Mutating a minibinder against an Ig-like domain-containing protein

The target is an Ig-like domain-containing protein from Boreoeutheria.

Target sequence: MAAGRAAPPRCRPRLLLPLLLLLLLPAPSDGLGHSAELAFAVEPSDDVAVPGQPVVLGCKVEGTPPVRITWRKNGVELPESTHSTVLANGSLMIRHFLLDGGGGPSDEGDYECVAQNRFGLVVSRKARIQAAILLAV

Starting binder sequence: SRRIGFIVIIGRGRVILARTADEAFREMLRIYTQLARRGRFEKARAIEENVMNVFRQERVSRRKLRRYRRAFRRIARYYLRLAAQ

Structure prediction before any mutation:
Amino acid sequence: MAAGRAAPPRCRPRLLLPLLLLLLLPAPSDGLGHSAELAFAVEPSDDVAVPGQPVVLGCKVEGTPPVRITWRKNGVELPESTHSTVLANGSLMIRHFLLDGGGGPSDEGDYECVAQNRFGLVVSRKARIQAAILLAV
Amino acid sequence: SRRIGFIVIIGRGRVILARTADEAFREMLRIYTQLARRGRFEKARAIEENVMNVFRQERVSRRKLRRYRRAFRRIARYYLRLAAQ
């Protein structure tokens, strides 16, 4: 159900009574989803990952379709790639978790789920993902 | 080409050098136990696989390998029982 936003001017208390009466009259044009704008049902959690294994970061969003889900790592949007992809349910899958101790690419970082529909955009909590691994030297 | 030790990496900022398999095992068991306590048994198993594979490749004795595997499995069994209560 699509809900249009009113124009930006502030509405102050003296205008609330007329607007409240409008909300009490017969059901308006399906604008009943006051809390159904974008909201996270599942946000990603901090986690530990084993390098070389797949990792899935959860994200589930409720809101007026269509909802576009993308992901950020350390504040930078992650592009679609063979390395990481956004699953149909909105979760991020990293196919082979990468840890490079020589200063190269690493999948460690702070991840955020970003959801957007035509009415707005929301960003999840940051989930810190850290690697753990044993190596022989 | 003889190897002389092990590194336990926990994130980019934490590297622990272990001189013996027992030392490396202890550090990895701590991580394993934290995962098992949180109910993350699939990830705990991945830690166990990593440890056992590296120790096998480095020819850690079979006696030690059996001891380490029993320790991992004892921890998993304990927390699985707690989760079932």
């Amino acid at each position: 159900m699509a809900a249009g936003r009113a124009a930006p001017p502030r509405c102050r208390p003296r205008l609330l009574l007329p607007l409240l009466l409008l909300l009490l009259l017969p059901a308006p044009s399906d604008g009943l989803g006051h809390s159904a704008e974008l909201a996270f049902a599942v946000e990603p959690s901090d986690d530990v990952a084993v390098p070389g294994q797949p990792v899935v970061l959860g994200c589930k969003v409720e809101g007026t379709p269509p909802v576009r889900i993308t992901w950020r790592k350390n504040g930078v949007e992650l592009p679609e790639s063979t390395h990481s992809t956004v699953l149909a349910n909105g979760s991020l899958m990293i196919r082979h978790f990468l840890l490079d101790g020589g200063g190269g690419p690493s999948d460690e970082g702070d991840y955020e789920c970003v959801a957007q529909n035509r009415f707005g955009l929301v960003v999840s909590r940051k989930a810190r993902i850290q690697a753990a691994i044993l190596l022989a030297v | 080409s003889r190897r002389i030790g092990f590194i336990v990496i926990i994130g980019r900022g934490r590297v622990i050098l272990a001189r013996t398999a027992d030392e490396a095992f202890r550090e990895m068991l701590r991580i394993y136990t934290q995962l098992a306590r949180r109910g993350r048994f699939e990830k705990a198993r991945a830690i166990e696989e990593n440890v056992m594979n590296v120790f096998r490749q480095e020819r850690v004795s079979r006696r030690k390998l059996r001891r380490y595997r029993r320790a991992f499995r004892r921890i998993a069994r304990y927390y699985l029982r707690l989760a079932a209560q």

All structures and binding effects here are computed predictions, not experimental findings.

1. Q: Is it worth mutating the binder's phenylalanine 6 to isoleucine and glutamate 58 to alanine? Phe6, in the first strand, rests on target Leu134 and Ala136; Glu58, in the second helix, also meets that alanine. A: Probably not; binding is predicted to fall, so the starting binder remains the working design. No reliable pose emerges, and either smaller side chain may leave this nonpolar patch less covered.

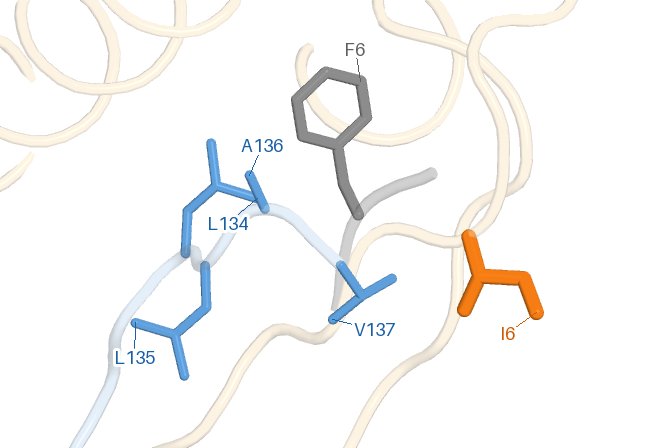
Phenylalanine 6 to isoleucine on the earlier pose, near target Leu134 and Ala136, with the old side chain gray, the new orange and target residues blue. Here and below, any dashes link polar atoms that lie close in one sampled model; only those that persist from model to model count as bonds in the text.

2. Q: Are arginine 3 to glycine and isoleucine 7 to leucine a downgrade? Loop residue Arg3 touches target Ala136 and Val137, while Ile7 pairs backbones with target Leu135 and leans on Val137. A: No, a lateral move is predicted, and the working design stays. Gly3 only grazes the target, but Leu7 keeps both contacts, suggesting that Arg3's packing is dispensable.

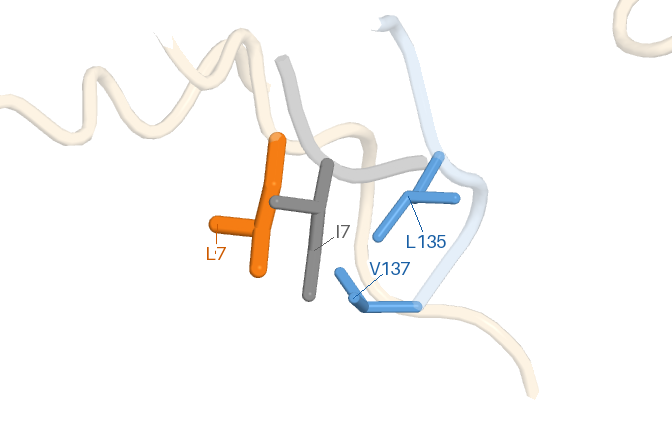
Isoleucine 7 to leucine, beside target Leu135 and Val137.

3. Q: How do glycine 5 to methionine and isoleucine 9 to valine affect recognition? These first-strand residues form backbone hydrogen bonds with target Val137 and Ile133 respectively, and Ile9 also packs against its partner. A: Predicted recognition suffers badly. The binder cannot be placed with confidence; valine may be too short to preserve the packing, though methionine could also be responsible.

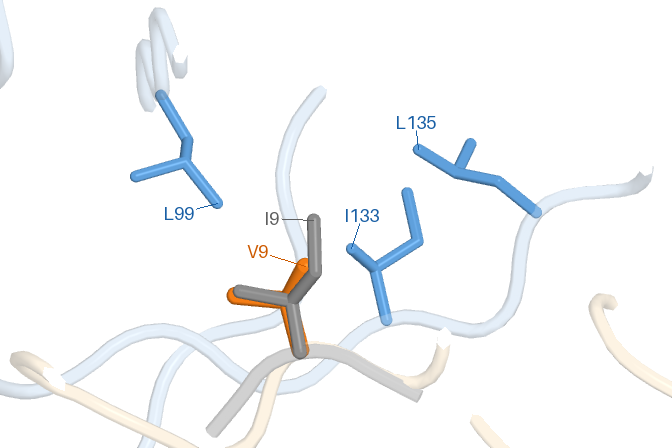
Isoleucine 9 to valine on the earlier pose, near target Leu99, Ile133 and Leu135.

4. Q: True or false: arginine 40 to isoleucine with glutamate 58 to alanine would cost binding? Loop residue Arg40 forms a salt bridge with target Asp47, and Glu58 touches target Ala136. A: True, predicted binding drops. The pose is uncertain, but isoleucine cannot form a salt bridge, and both trials containing Ala58 fare poorly.

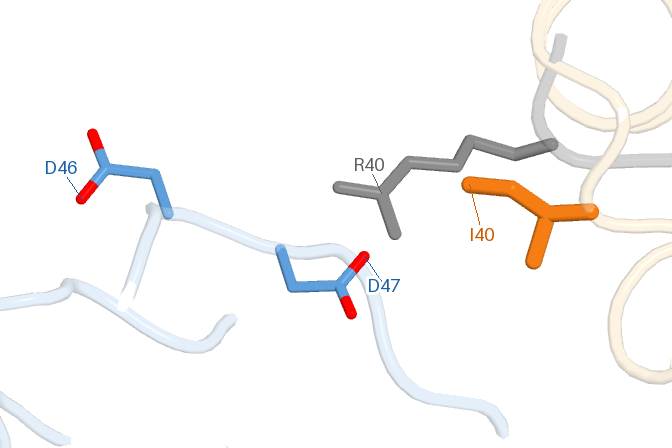
Arginine 40 to isoleucine, near target Asp46 and Asp47.

5. Q: Do arginine 3 to methionine and glutamate 58 to tyrosine make a weaker binder? Both old residues contact target Ala136, and Arg3 also reaches target Val137. A: Yes, it is predicted to be weaker, with no dependable pose. Since Arg3 seems dispensable in trial 2, suspicion leans toward position 58.

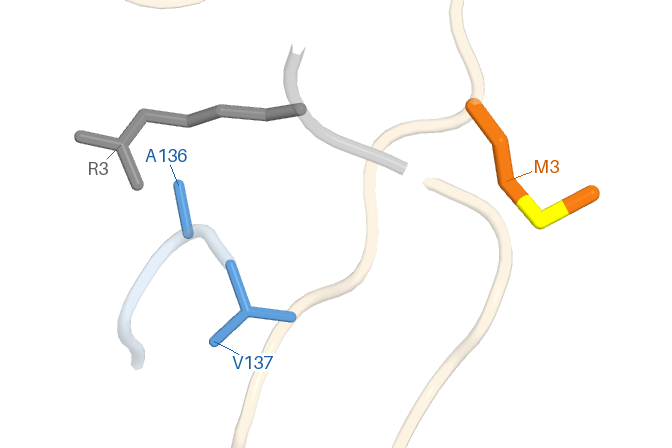
Arginine 3 to methionine on the earlier pose, near target Ala136 and Val137.

6. Q: In what direction, if any, do glycine 5 to methionine and arginine 12 to aspartate move binding? Gly5 pairs with target Val137, and the backbone of loop residue Arg12 hydrogen-bonds to target Glu108. A: Sharply downward, the prediction says. No clear pose emerges. Aspartate might repel that glutamate, but Met5 is also shared with trial 3.

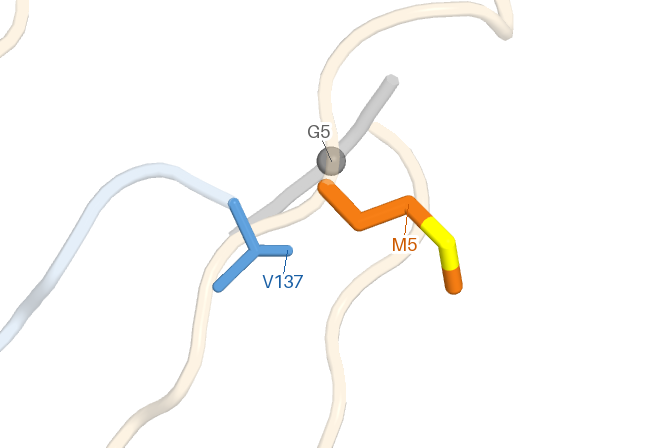
Glycine 5 to methionine on the earlier pose, beside target Val137.

7. Q: Are glycine 5 to arginine and valine 15 to arginine worth making? Gly5 bonds to the backbone of target Val137; Val15, in the second strand, has no lasting target contact. A: Probably, yes. A gain is predicted, and both mutations enter the working design. Arg5 keeps the backbone bond and Arg15 finds no steady partner, so the contacts do not explain the gain. Position 5 can evidently hold a large side chain.

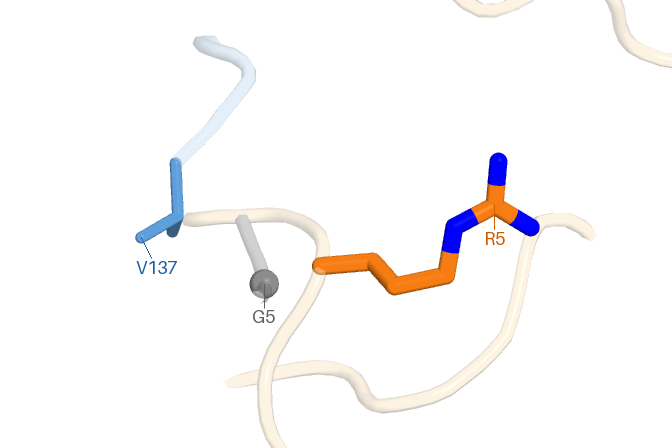
Glycine 5 to arginine, beside target Val137.

8. Q: Should valine 8 to methionine with glutamate 58 to lysine count as a downgrade? Val8, in the first strand, brushes target Ile133 and Leu134, while Glu58 lies against target Ala136. A: Yes, a large predicted downgrade. There is no trustworthy pose to explain it, though every variant replacing Glu58 loses ground, always alongside another mutation.

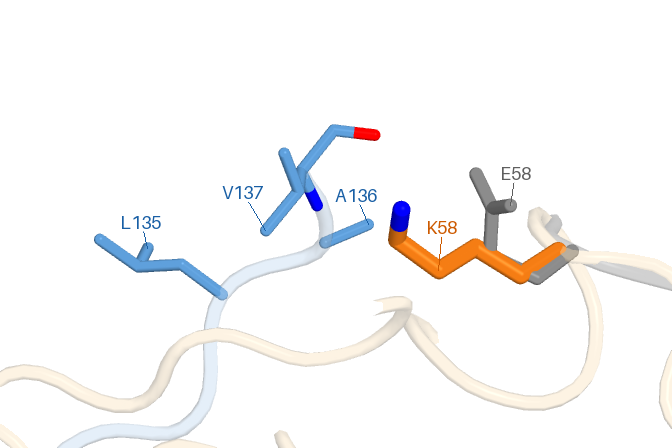
Glutamate 58 to lysine on the earlier pose, near target Leu135, Ala136 and Val137.

9. Q: What do arginine 40 to lysine and asparagine 50 to phenylalanine do to recognition? Arg40 pairs with target Asp47; Asn50, in the second helix, touches target Leu134 and hydrogen-bonds to its backbone. A: Modelled recognition suffers, and the pose is unresolved. Lysine keeps the charge whereas phenylalanine's side chain cannot make that hydrogen bond, so Phe50 seems the likelier cause.

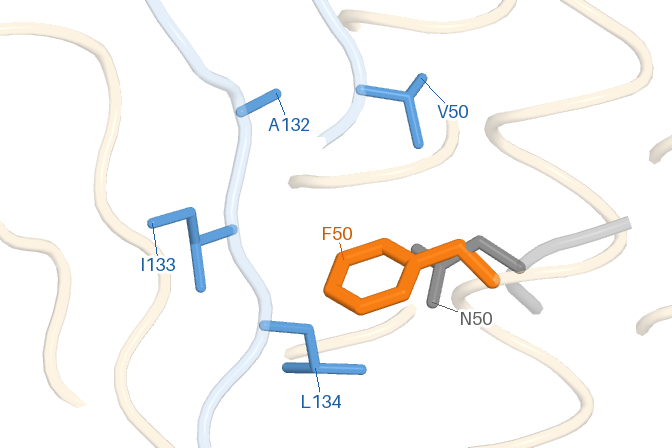
Asparagine 50 to phenylalanine, near target Val50, Ile133 and Leu134.

10. Q: True or false: isoleucine 7 to leucine with lysine 43 to glutamine would cost binding? Ile7 contacts target Leu135 and Val137, and Lys43, in the second helix, forms a salt bridge with target Asp47. A: False; predicted binding rises, and both join the working design. Leu7 keeps its backbone bond but loses the packing on target Val137, while Gln43 hydrogen-bonds to the aspartate and lies against it. A neutral partner apparently suffices there, though neither mutation is tested alone.

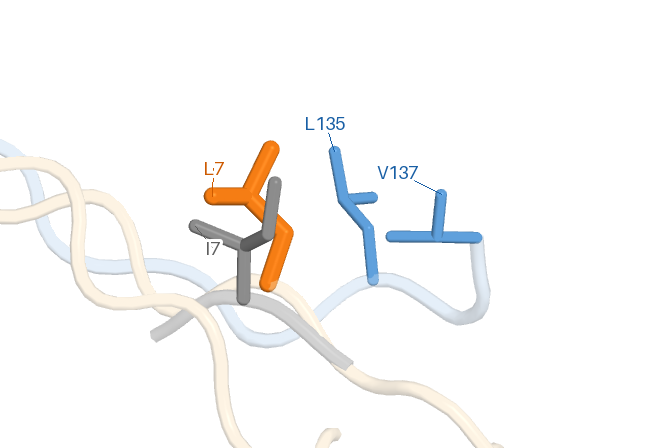
Isoleucine 7 to leucine, with target Leu135 and Val137.

11. Q: Do arginine 38 to tyrosine and valine 54 to glutamate weaken the binder? Arg38, in the first helix, skims target Asp46 and Asp47; Val54, in the second, covers target Leu134 and Ala136. A: Yes, weaker binding is expected. Tyr38 has no steady contact. Glu54 touches target Leu134 and Leu135 and hydrogen-bonds to the backbone of target Ala136, which binder Phe6 now also meets. The cost of placing a charge among nonpolar groups may outweigh these additions.

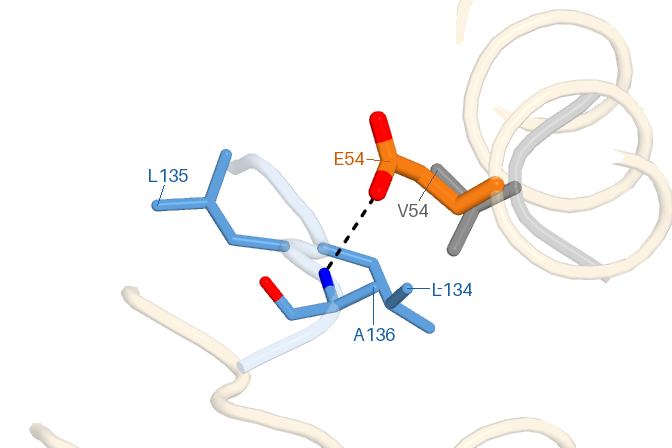
Valine 54 to glutamate, beside target Leu134, Leu135 and Ala136.

12. Q: Which way, if any, do arginine 12 to leucine and leucine 35 to glutamate move binding? Arg12 now hydrogen-bonds to target Ser106, and Leu35, in the first helix, rests on target Val48. A: Steeply downward in the prediction. The binder sits differently, and neither new residue holds a contact. Leucine's lack of a polar group and glutamate's poor match to valine could both matter.

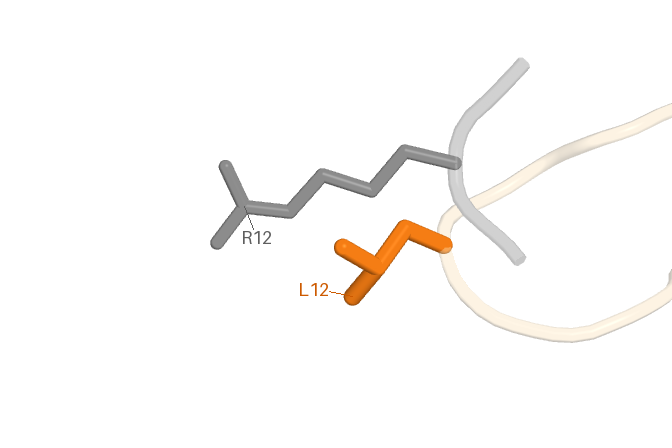
Arginine 12 to leucine, with the old binder laid onto the new pose and no target residue close enough to draw.

13. Q: Is it worth mutating leucine 7 to phenylalanine and isoleucine 47 to aspartate? Leu7 pairs with target Leu135, and Ile47, in the second helix, sits against target Val50. A: Probably not; a large loss is predicted. In an altered pose, Phe7 touches target Ile133 and Leu135 while Asp47 of the binder only grazes target Val137. Trading a hydrophobic contact for a charge plausibly dislodges the helix.

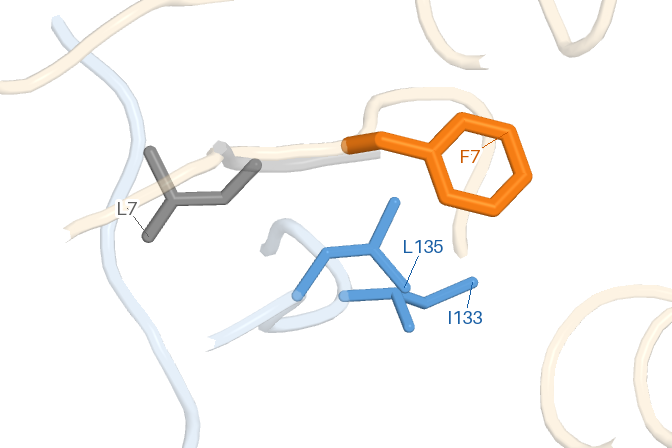
Leucine 7 to phenylalanine near target Ile133 and Leu135, with the old binder laid onto the new pose.

14. Q: Are leucine 29 to histidine and glutamine 43 to tyrosine a downgrade? Leu29, in the first helix, has no steady target contact; Gln43 hydrogen-bonds to target Asp47. A: No, a predicted upgrade, and the working design takes both. Tyr43 lies against target Asp47 and Val55 and hydrogen-bonds to the backbone of target Val56. Binder Arg38 gains a salt bridge to that aspartate and Arg40 packs against it, while Leu35 loosens from target Val48. His29 makes no lasting contact, so tyrosine's broad ring and polar tip are the likelier explanation.

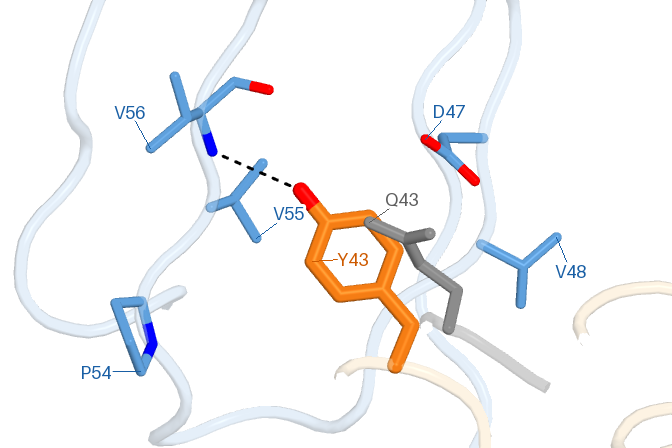
Glutamine 43 to tyrosine, near target Asp47, Val55 and Val56.

15. Q: How does recognition respond to phenylalanine 6 to methionine and methionine 28 to alanine? Phe6 contacts target Leu134, and Met28, in the first helix, contacts target Ile133 and Leu134. A: It is predicted to suffer greatly. No convincing pose remains, perhaps because the hydrophobic pocket around that leucine loses too much bulk.

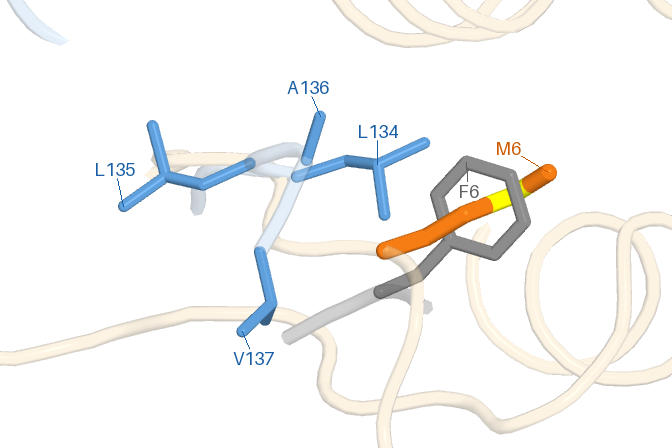
Phenylalanine 6 to methionine on the earlier pose, near target Leu134 and Ala136.

16. Q: True or false: phenylalanine 6 to tyrosine with alanine 46 to leucine would cost binding? Phe6 meets target Leu134; Ala46, in the second helix, meets target Val50 and Gln53. A: True, computed binding falls. Both positions keep their partners, but Arg40 stops packing against target Asp47, and Tyr43 against target Val55. Added bulk may nudge these neighbours away.

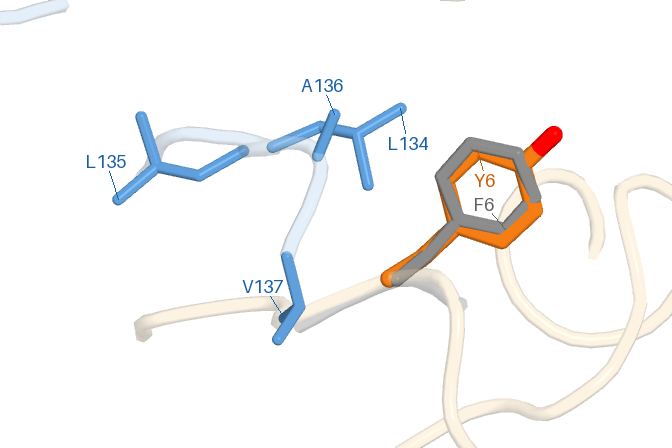
Phenylalanine 6 to tyrosine, near target Leu134 and Ala136.

17. Q: Is the binder weaker with leucine 35 to arginine and phenylalanine 55 to proline? Leu35 lightly touches target Asp47 and Val48, and Phe55, in the second helix, presses on target Leu134. A: Yes, it is predicted to be far weaker, with no settled pose. Proline removes an aromatic ring and tends to break helices, making it a plausible cause.

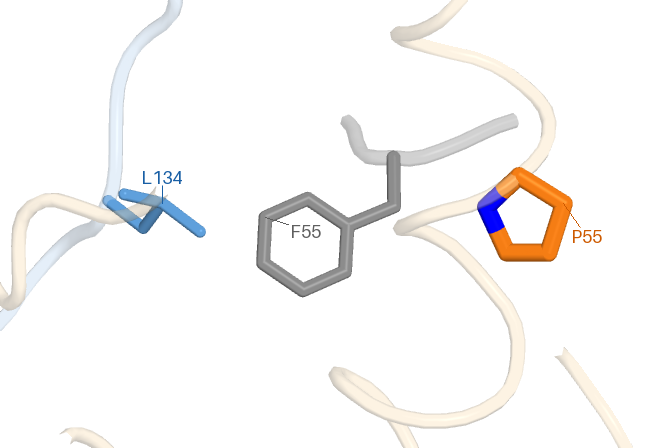
Phenylalanine 55 to proline on the earlier pose, beside target Leu134.

18. Q: In what direction, if any, do isoleucine 4 to valine and tyrosine 43 to arginine move binding? Loop residue Ile4 grazes target Val137, while Tyr43 engages target Asp47, Val55 and Val56. A: Downward, by prediction. Val4 packs against target Val137 and Leu35 regains target Val48. Arg43 keeps tyrosine's packing but trades its hydrogen bond for a salt bridge with target Asp47. Binder Arg38 and Arg40 lose contacts there, suggesting that the arginines compete for one aspartate.

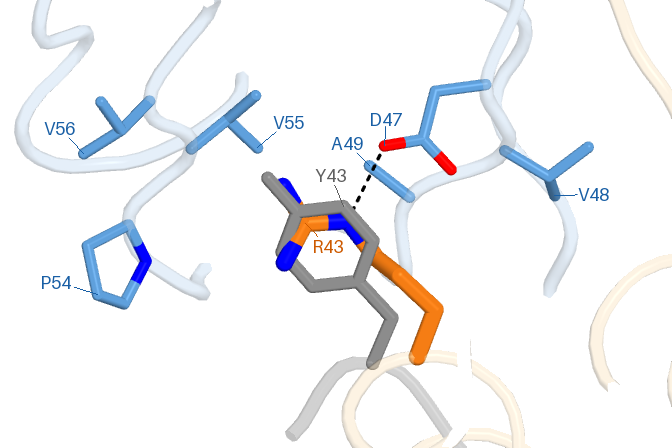
Tyrosine 43 to arginine, near target Asp47, Val55 and Val56.

19. Q: Are isoleucine 9 to tyrosine and isoleucine 10 to aspartate worth making? Ile9 packs and pairs backbones with target Ile133; loop residue Ile10 skims target Ala131 and Ala132. A: Probably, yes. A gain is predicted, and both enter the working design. Tyr9 keeps the backbone bond and spreads over target Leu99, Ala131, Ala132, Ile133 and Leu135, while Asp10 stays peripheral. Arg15 gains a salt bridge with target Glu108 and Tyr43 reaches target Ala49 and Val50, though binder Ala24, Ile31 and Arg38 give up contacts. The ring's wider coverage may explain the gain, but aspartate could contribute.

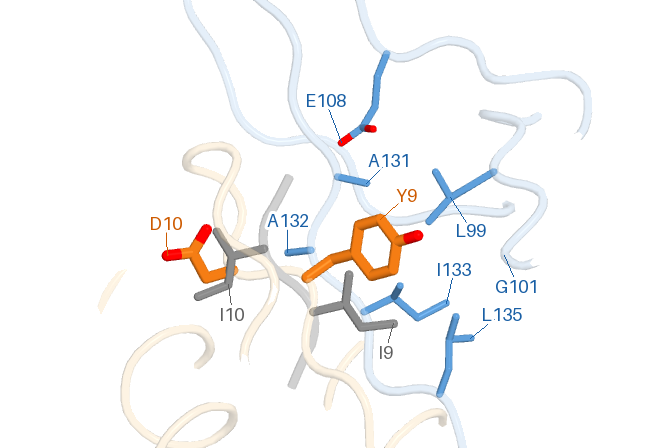
Isoleucine 9 to tyrosine and isoleucine 10 to aspartate, near target Leu99, Ala131, Ile133 and Leu135.

The best design comes from trial 19 and is predicted to bind far better than the start, with a confidently modelled interface. It carries Arg5, Leu7, Tyr9, Asp10, Arg15, His29 and Tyr43.

Final binder sequence: SRRIRFLVYDGRGRRILARTADEAFREMHRIYTQLARRGRFEYARAIEENVMNVFRQERVSRRKLRRYRRAFRRIARYYLRLAAQ

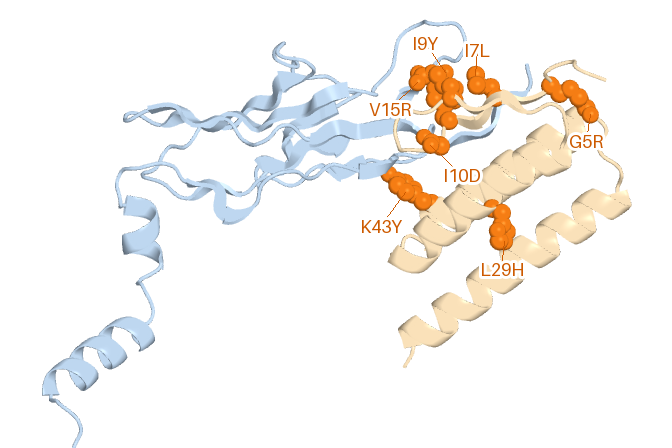
The final complex, with the target pale blue, the binder pale orange and side chains that differ from the start as orange spheres.

The predictions favor a binder that pairs its backbone at positions 5, 7, 9 and 11 with target Val137, Leu135, Ile133 and Ala131. They favor hydrophobic side chains around target Leu134, supplied by Phe6, Met28, Val51, Val54 and Phe55, with Asn50 bonding to that leucine's backbone. Tyrosines at binder positions 9 and 43 appear to widen the interface, Ile47 covers target Val50, and arginines at 15, 38 and 40 meet target Glu108 and Asp47.

Because the mutations come in pairs, each caution is an inference. The predictions argue against replacing binder Phe6, Arg12 or Glu58, shrinking Met28, and putting methionine at 5, a charge at 35, 47 or 54, arginine at 43 or proline at 55.